# Redesigning a minibinder against a DUF4352 protein

The target is the DUF4352 domain-containing protein of Actinomadura rudentiformis.

Target sequence: MSHSTWAAVAAATIAAAGVVGAAPQASASSASRVGASSSAGSVTTMAAGARYRGEVMCKAKGRWAKGYVETYGRPTGSGAFTRVLEWGWAIQKTSGNHSNSTVYAYKVINEGGSNWRWSGGPGYKGDAVEDSRFHKGKMINNTTIGYGPPYGEHAIVFTFVLDKGTGGECNAWLRVPNLKWKG

Starting binder: IEDLLEEIFELLDEARYNPEINRWQAEFKRILRLSKAGEKATARRQARRLIAELRRAIEEARQ

Co-folded model of the target and the binder:
Amino acid sequence: MSHSTWAAVAAATIAAAGVVGAAPQASASSASRVGASSSAGSVTTMAAGARYRGEVMCKAKGRWAKGYVETYGRPTGSGAFTRVLEWGWAIQKTSGNHSNSTVYAYKVINEGGSNWRWSGGPGYKGDAVEDSRFHKGKMINNTTIGYGPPYGEHAIVFTFVLDKGTGGECNAWLRVPNLKWKG
Amino acid sequence: IEDLLEEIFELLDEARYNPEINRWQAEFKRILRLSKAGEKATARRQARRLIAELRRAIEEARQ
Repeated sequence: MSHSTWAAVAAATIAAAGVVGAAPQASASSASRVGASSSAGSVTTMAAGARYRGEVMCKAKGRWAKGYVETYGRPTGSGAFTRVLEWGWAIQKTSGNHSNSTVYAYKVINEGGSNWRWSGGPGYKGDAVEDSRFHKGKMINNTTIGYGPPYGEHAIVFTFVLDKGTGGECNAWLRVPNLKWKG
Repeated sequence: IEDLLEEIFELLDEARYNPEINRWQAEFKRILRLSKAGEKATARRQARRLIAELRRAIEEARQ
């Protein structure tokens, strides 16, 4: 039962986040019709929802790259979704002064076990600066993450294509449990 | 080339339920690598071909 596992994880943080007793329930209030899942099409948008941030990292050829998203709330049960309000990236500074890396953030949907289907995504940046600082991405597509039926988790994958000199490619997976309350 | 890449990204989102979506996403990644490698004419040619294929698939789905 995946949402009871979520409650246990939330319970593990209760001492620090007693006010976040709504964290297991945040999924019920954060979905919007635009970009929302089919099961969340009539869900009330959270009027003053807590902002959550997920941040993930991958490495290629000794360089780190990070992706993040920000949402209202964190989905906690089947049919619960939240909209990606913001995404961004950071790439480790290297020798030299020019960025020539690429990052794209795309949505994937679990179709069972290790099977994931690509399903659009919030955006990309074709000339991403490598200065070790976070930069906001352009929101090209409305995107949600959460837990559906008929499928499992909806997540974001950040793919970084680093410069060809010392480059490589790495992927950083942002799952719903990666979302942490910012407050 | 960025105009073309942005258009592809939008079209991929619109076509996300098409059975070919994973193949098209792989083509998009290849075009990104070509552009980054400085193969700009090849990247543009492949980007335009992918755009045409995506637009056709989207139009067919509307009918």

All structures and binding changes described here are computed predictions, and none has been checked by measurement.

## The first helix and the following loop

Here is what histidine in place of Phe9, in the binder's first helix, is predicted to do: it lowers affinity. The phenyl ring lies among target Tyr104, Gly121, Gly123, Tyr124, Ile140 and Asn141, whereas the variant finds no reliable binding position. A smaller, more polar ring probably suits this largely nonpolar patch less well.

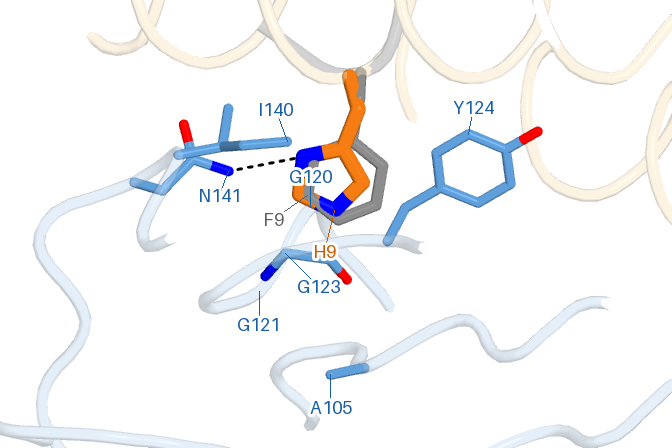
Histidine (orange) in place of binder Phe9 (gray), with target residues in blue, including Gly121, Tyr124 and Ile140. The close-ups each come from a single predicted structure, whose polar contacts are dashed; some don't hold up in repeat predictions, and the text doesn't count them.

Serine in place of Phe9 makes predicted binding weaker than in the starting design. The complex is again uncertain, and a short hydroxyl side chain presumably leaves most of the ring's space empty.

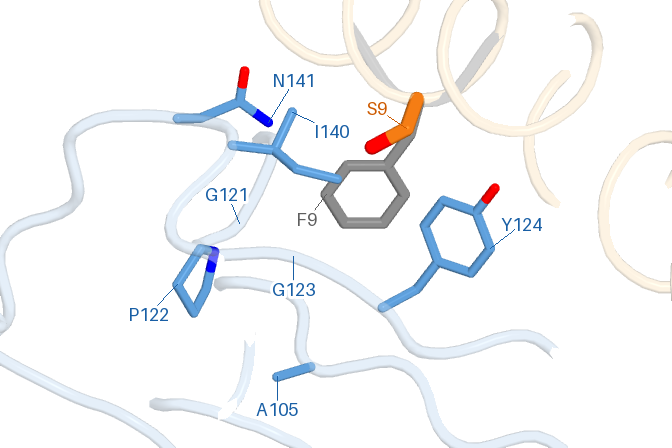
Serine in place of Phe9, overlaid on the earlier pose near target Gly123, Tyr124 and Ile140.

With proline in place of Arg16, in the binder's loop, modelled binding is essentially unaffected, and the swap is not kept. Arginine rests against target Ser119, while proline has no lasting partner. The binder shifts: its Leu12, for example, leaves target Trp118 but gains a backbone hydrogen bond with target Gly120. Such gains and losses may cancel.

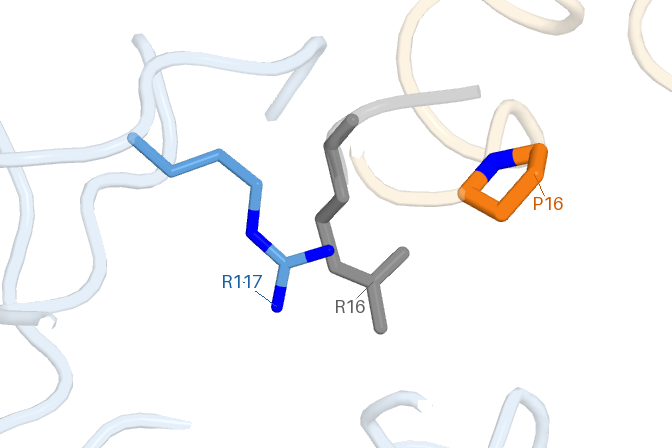
Proline in place of Arg16, with the old binder overlaid on the new pose beside target Arg117.

The predicted affinity of the variant with proline in place of Phe9 comes out behind that of the current lead, still the starting design. No dependable complex emerges. Proline can disrupt a helix, and, like histidine and serine, it lacks the large hydrophobic ring this position appears to need.

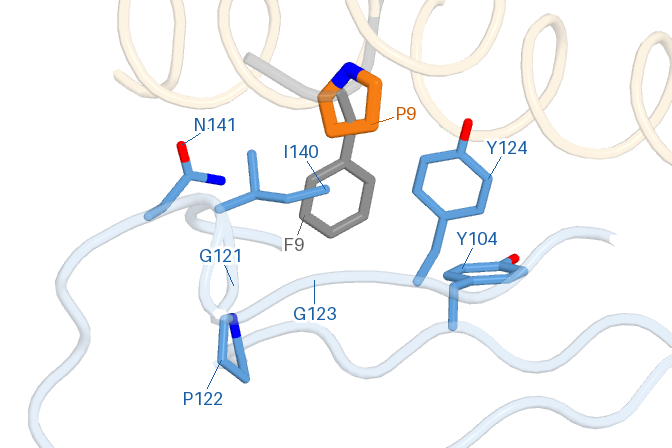
Proline in place of Phe9, overlaid on the earlier pose near target Tyr104, Tyr124 and Ile140.

## Charged side chains around the interface

Relative to the current lead, alanine in place of Lys29, in the second helix, is predicted to make a far better binder. Lysine hydrogen-bonds to target Tyr104, touches Thr159 and forms a salt bridge with Glu169; alanine only grazes Tyr104. Binder Gln25 also loses its hydrogen bond to that tyrosine. In exchange, binder Phe9 reaches target Trp118, and binder Asp13 gains hydrogen bonds to target Asn141 and the Gly121 backbone. Removing a long side chain whose charge is costly to bury may let the helices settle more closely. This variant becomes the current lead.

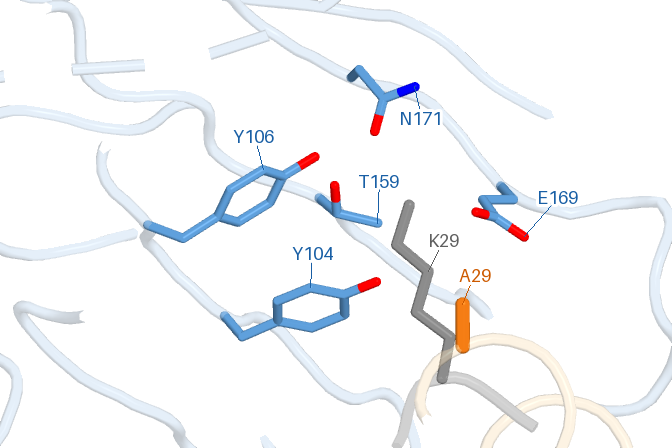
Alanine in place of Lys29, with target Tyr104, Thr159 and Glu169.

Here is what lysine in place of Arg16 does to this binder: it sharply lowers predicted affinity. Lysine retains the backbone hydrogen bond to target Arg117 and the contact with Ser119, and also touches Trp118. However, the contacts just gained by binder Phe9 and Asp13 disappear. Since proline is tolerated here in the starting design, these indirect losses are a likelier cause than a strict need for arginine.

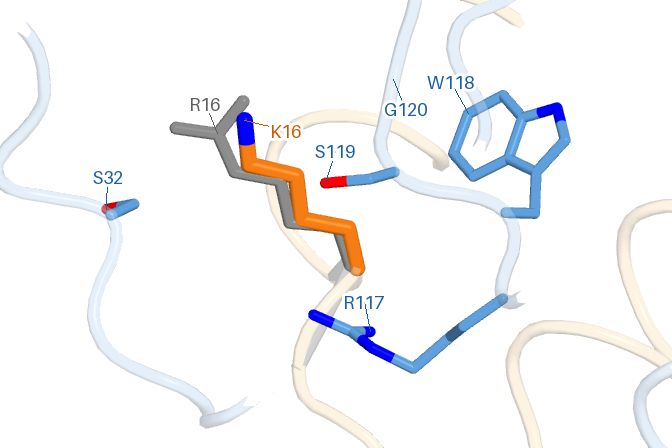
Lysine in place of Arg16, with the old binder overlaid on the new pose near target Arg117, Trp118 and Ser119.

Glutamine in place of Glu6, in the first helix, makes computed binding stronger. Both lie against target Tyr124, but the neutral amide gives up a salt bridge with target Lys138. Meanwhile, target Ile140 trades binder Glu10 for binder Asp13 as a neighbor. The salt bridge seems dispensable, although the contacts do not clearly explain the gain. Gln6 joins Ala29 in the current lead.

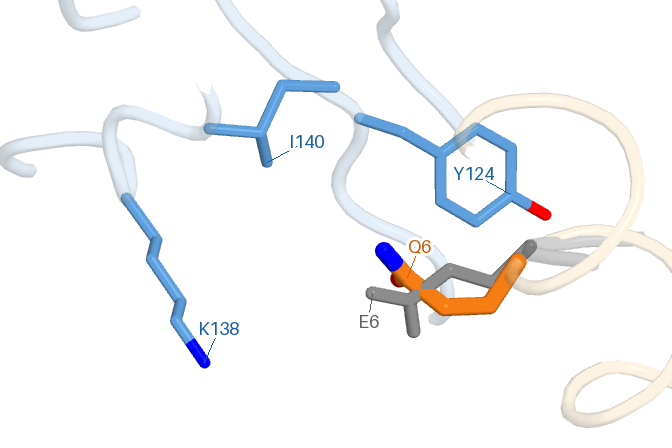
Glutamine in place of Glu6, with target Tyr124, Lys138 and Ile140.

## In and beside the binder's loop

With tyrosine in place of Leu12, late in the first helix, predicted binding is much worse. Leucine touches only target Trp118. Tyrosine also reaches Tyr106, Ser119 and Gly120 and hydrogen-bonds to the Trp118 backbone. Yet the binder moves, separating its Phe9 from target Trp118 and breaking the bond from its Asp13 to target Gly121. The bulkier ring seems to win local contacts at the expense of more valuable ones.

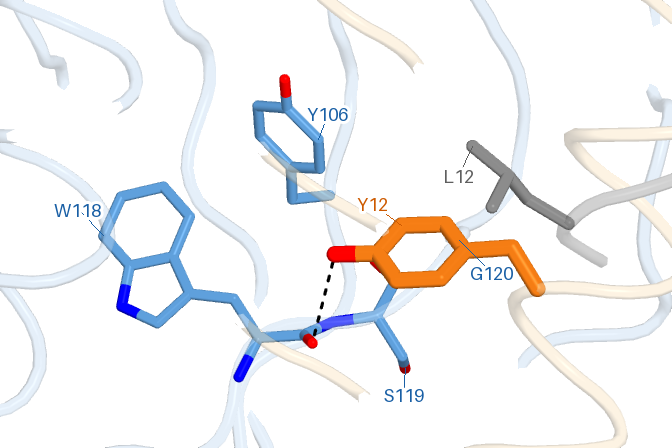
Tyrosine in place of Leu12, with target Tyr106, Trp118, Ser119 and Gly120.

Set against the current lead, the variant with glycine in place of Pro19 comes out about even in predicted affinity. Neither loop residue engages the target consistently, which may be why the added flexibility matters little. Proline stays.

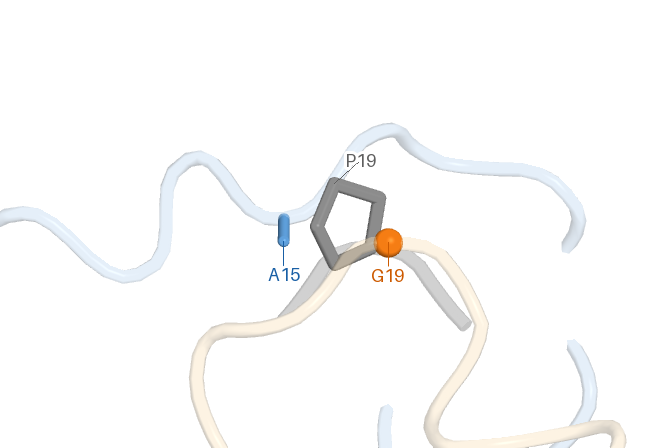
Glycine in place of Pro19, with target Ala15.

## Where the helices meet the target's strands

Relative to the current lead, valine in place of Phe28, in the second helix, is expected to make a far poorer binder. Phenylalanine spans target Tyr104 and Tyr124, and the variant cannot be placed with confidence. Valine is probably too short to bridge these rings.

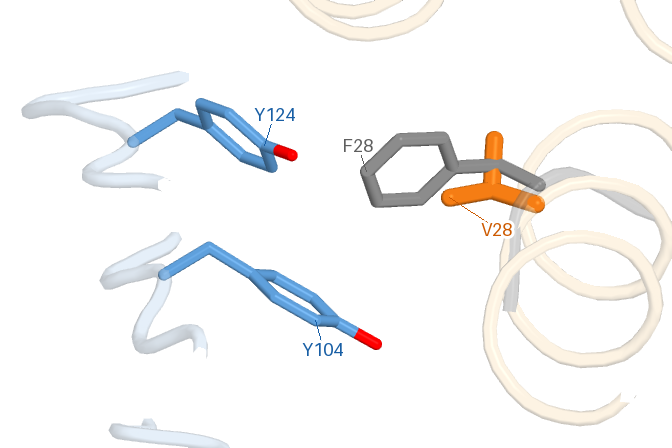
Valine in place of Phe28, overlaid on the earlier pose beside target Tyr104 and Tyr124.

Here is what histidine in place of Asp13, in the first helix, does: it greatly lowers modelled affinity. Aspartate fits against target Gly120 and Ile140 while hydrogen-bonding to Asn141 and the Gly121 backbone. Histidine yields no convincing complex, suggesting that its ring cannot reproduce the bonding geometry of the compact carboxylate.

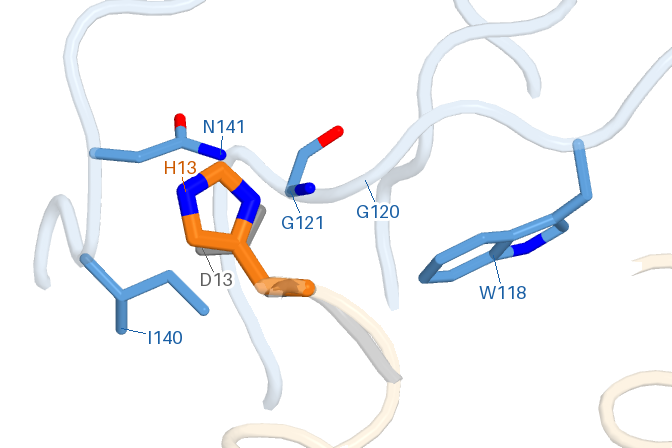
Histidine in place of Asp13, overlaid on the earlier pose near target Gly120, Gly121 and Asn141.

Isoleucine in place of Phe28 makes predicted binding much weaker. The ring that meets target Tyr104 and Tyr124 is gone, and the binding position is unresolved. As with valine, hydrophobicity alone appears insufficient without the reach and flat face of phenylalanine.

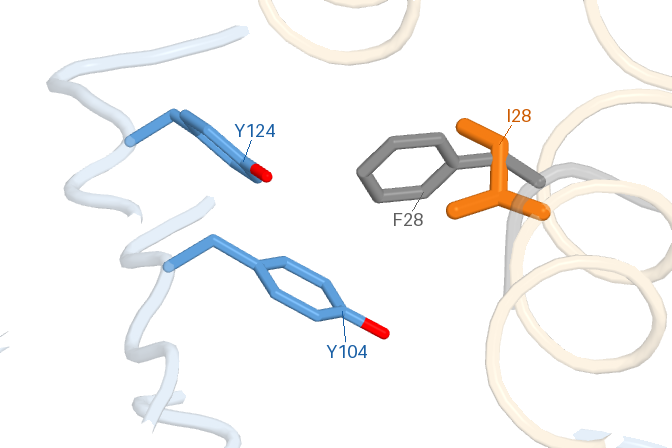
Isoleucine in place of Phe28, overlaid on the earlier pose beside target Tyr104 and Tyr124.

With lysine in place of Asn22, early in the second helix, computed binding is far worse. Asparagine hydrogen-bonds to the backbone of target Trp116 and Trp118, whereas the variant has no trustworthy placement. An amide can both donate and accept hydrogen bonds along a strand, a role that the longer, donor-only lysine side chain probably cannot fill.

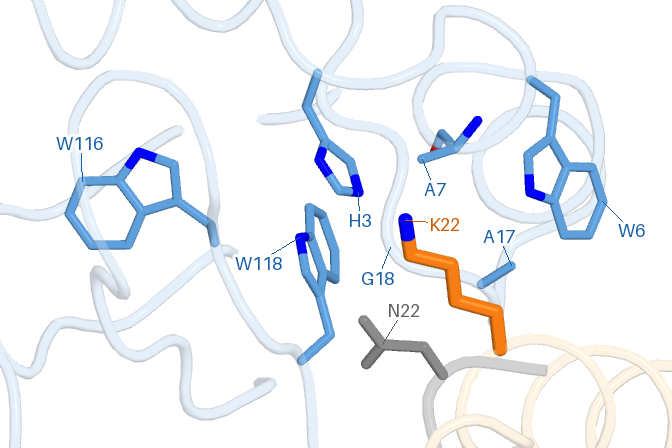
Lysine in place of Asn22, with target residues including Trp116 and Trp118.

The predicted affinity of the variant with asparagine in place of Arg33, further along that helix, comes out far behind the current lead's. Arginine forms a salt bridge with target Glu169. The variant docks differently, with asparagine against target Arg117 and Trp118 and bonded to the latter's backbone. The long, positive side chain may therefore help orient the whole binder.

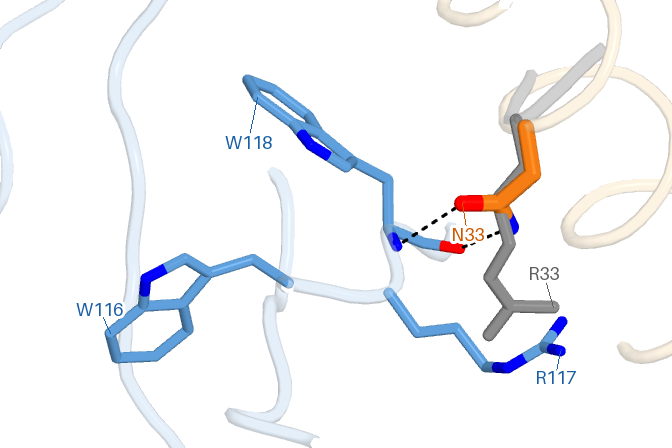
Asparagine in place of Arg33, with the old binder overlaid on the new pose near target Trp116, Arg117 and Trp118.

Relative to the current lead, asparagine in place of Gln25, also in the second helix, gives a much poorer predicted binder. Glutamine lies against target Trp118, while asparagine, one methylene shorter, merely brushes it and Tyr106, Ser119 and Gly120. The binder shifts, pulling its Leu5 and Gln6 off target Tyr124 and its Phe9 off target Tyr104. Because the amide is conserved, length is the likely issue.

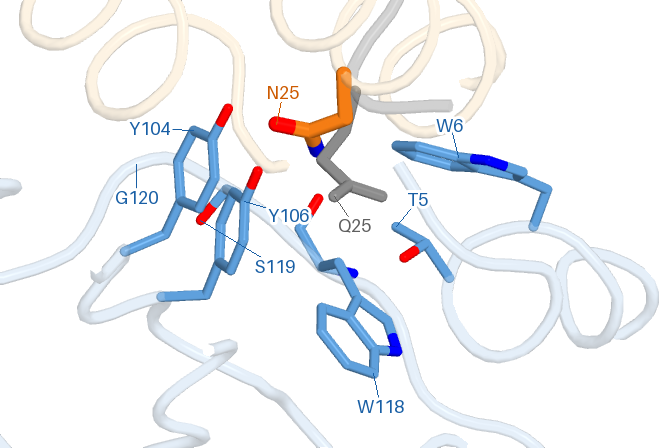
Asparagine in place of Gln25, with target Tyr106, Trp118, Ser119 and Gly120.

Valine in place of Leu32, in the same helix, makes modelled binding stronger. Both side chains meet target Thr102, Tyr104 and Val161, and binder Lys36 now also touches target Thr102. The smaller hydrophobic group may allow a closer fit to the same patch. Val32 is carried forward with Gln6 and Ala29.

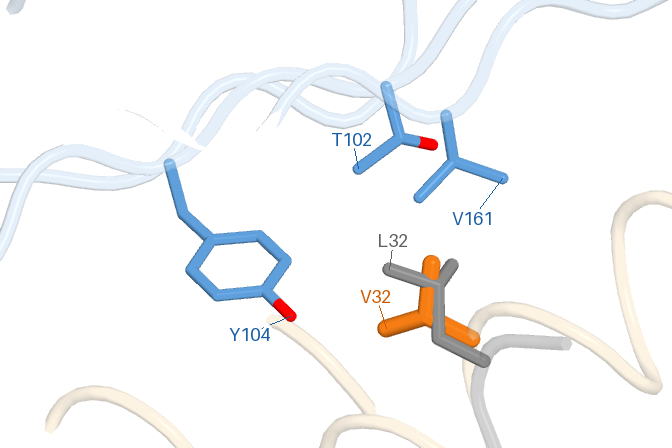
Valine in place of Leu32, with target Thr102, Tyr104 and Val161.

## Around target Tyr124

With tyrosine in place of binder Phe28, predicted binding is far worse. Phenylalanine sits against target Tyr104 and Tyr124, but the variant settles into no reliable arrangement. The added hydroxyl may crowd the site or be buried without a partner. Together with valine and isoleucine, this points to a need for a plain phenyl ring.

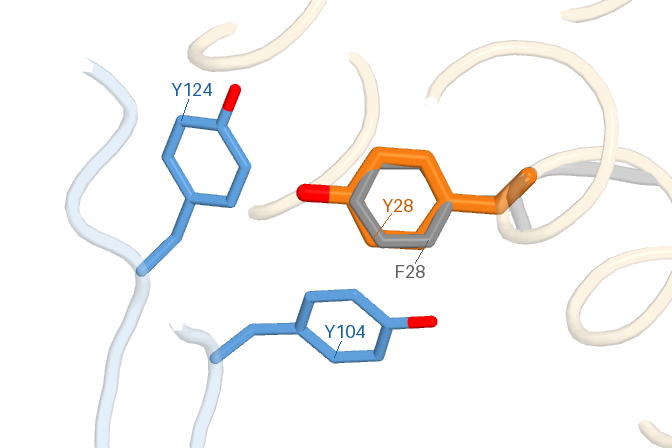
Tyrosine in place of Phe28, overlaid on the earlier pose beside target Tyr104 and Tyr124.

Set against the current lead, the variant with phenylalanine in place of Leu5, in the first helix, comes out behind in computed affinity. Either residue touches target Tyr124, but binder Gln6 now moves from that tyrosine to target Ile140, and binder Asp13 loses its hydrogen bonds to target Gly121 and Asn141. The extra bulk may disturb how the helix sits, and leucine is retained.

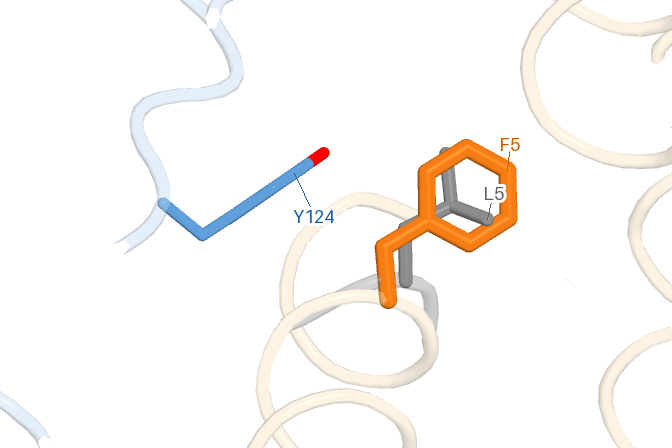
Phenylalanine in place of Leu5, with target Tyr124.

## The interface as a whole

The best design carries Gln6, Ala29 and Val32. It is predicted to bind far better than the starting design, and its interface is modelled with confidence.

Best sequence: IEDLLQEIFELLDEARYNPEINRWQAEFARIVRLSKAGEKATARRQARRLIAELRRAIEEARQ

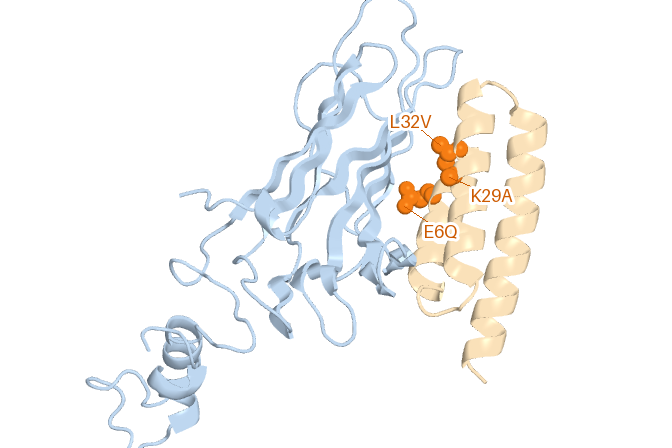
The whole final complex, with the target pale blue, the binder pale orange and the changed side chains Gln6, Ala29 and Val32 as orange spheres.

The predictions favor a binder that sets two phenyl rings, Phe9 and Phe28, against target Tyr104 and Tyr124. Around them, they favor precisely placed polar groups: binder Asp13 for target Gly121 and Asn141, binder Asn22 for the backbone of target Trp116 and Trp118, and binder Arg33 for target Glu169. Binder position 25 appears to need glutamine's length to reach target Trp118. Elsewhere on the binder, less bulk or charge does better, with alanine at 29, valine at 32 and neutral glutamine at 6.

The predictions argue against replacing either phenyl ring, enlarging binder Leu5 or Leu12 to an aromatic residue, or treating lysine as interchangeable with binder Arg16. An extra contact or salt bridge does not by itself improve predicted binding to this target, so each swap is best judged by what it does across the interface, especially to the contacts of binder Phe9 and Asp13.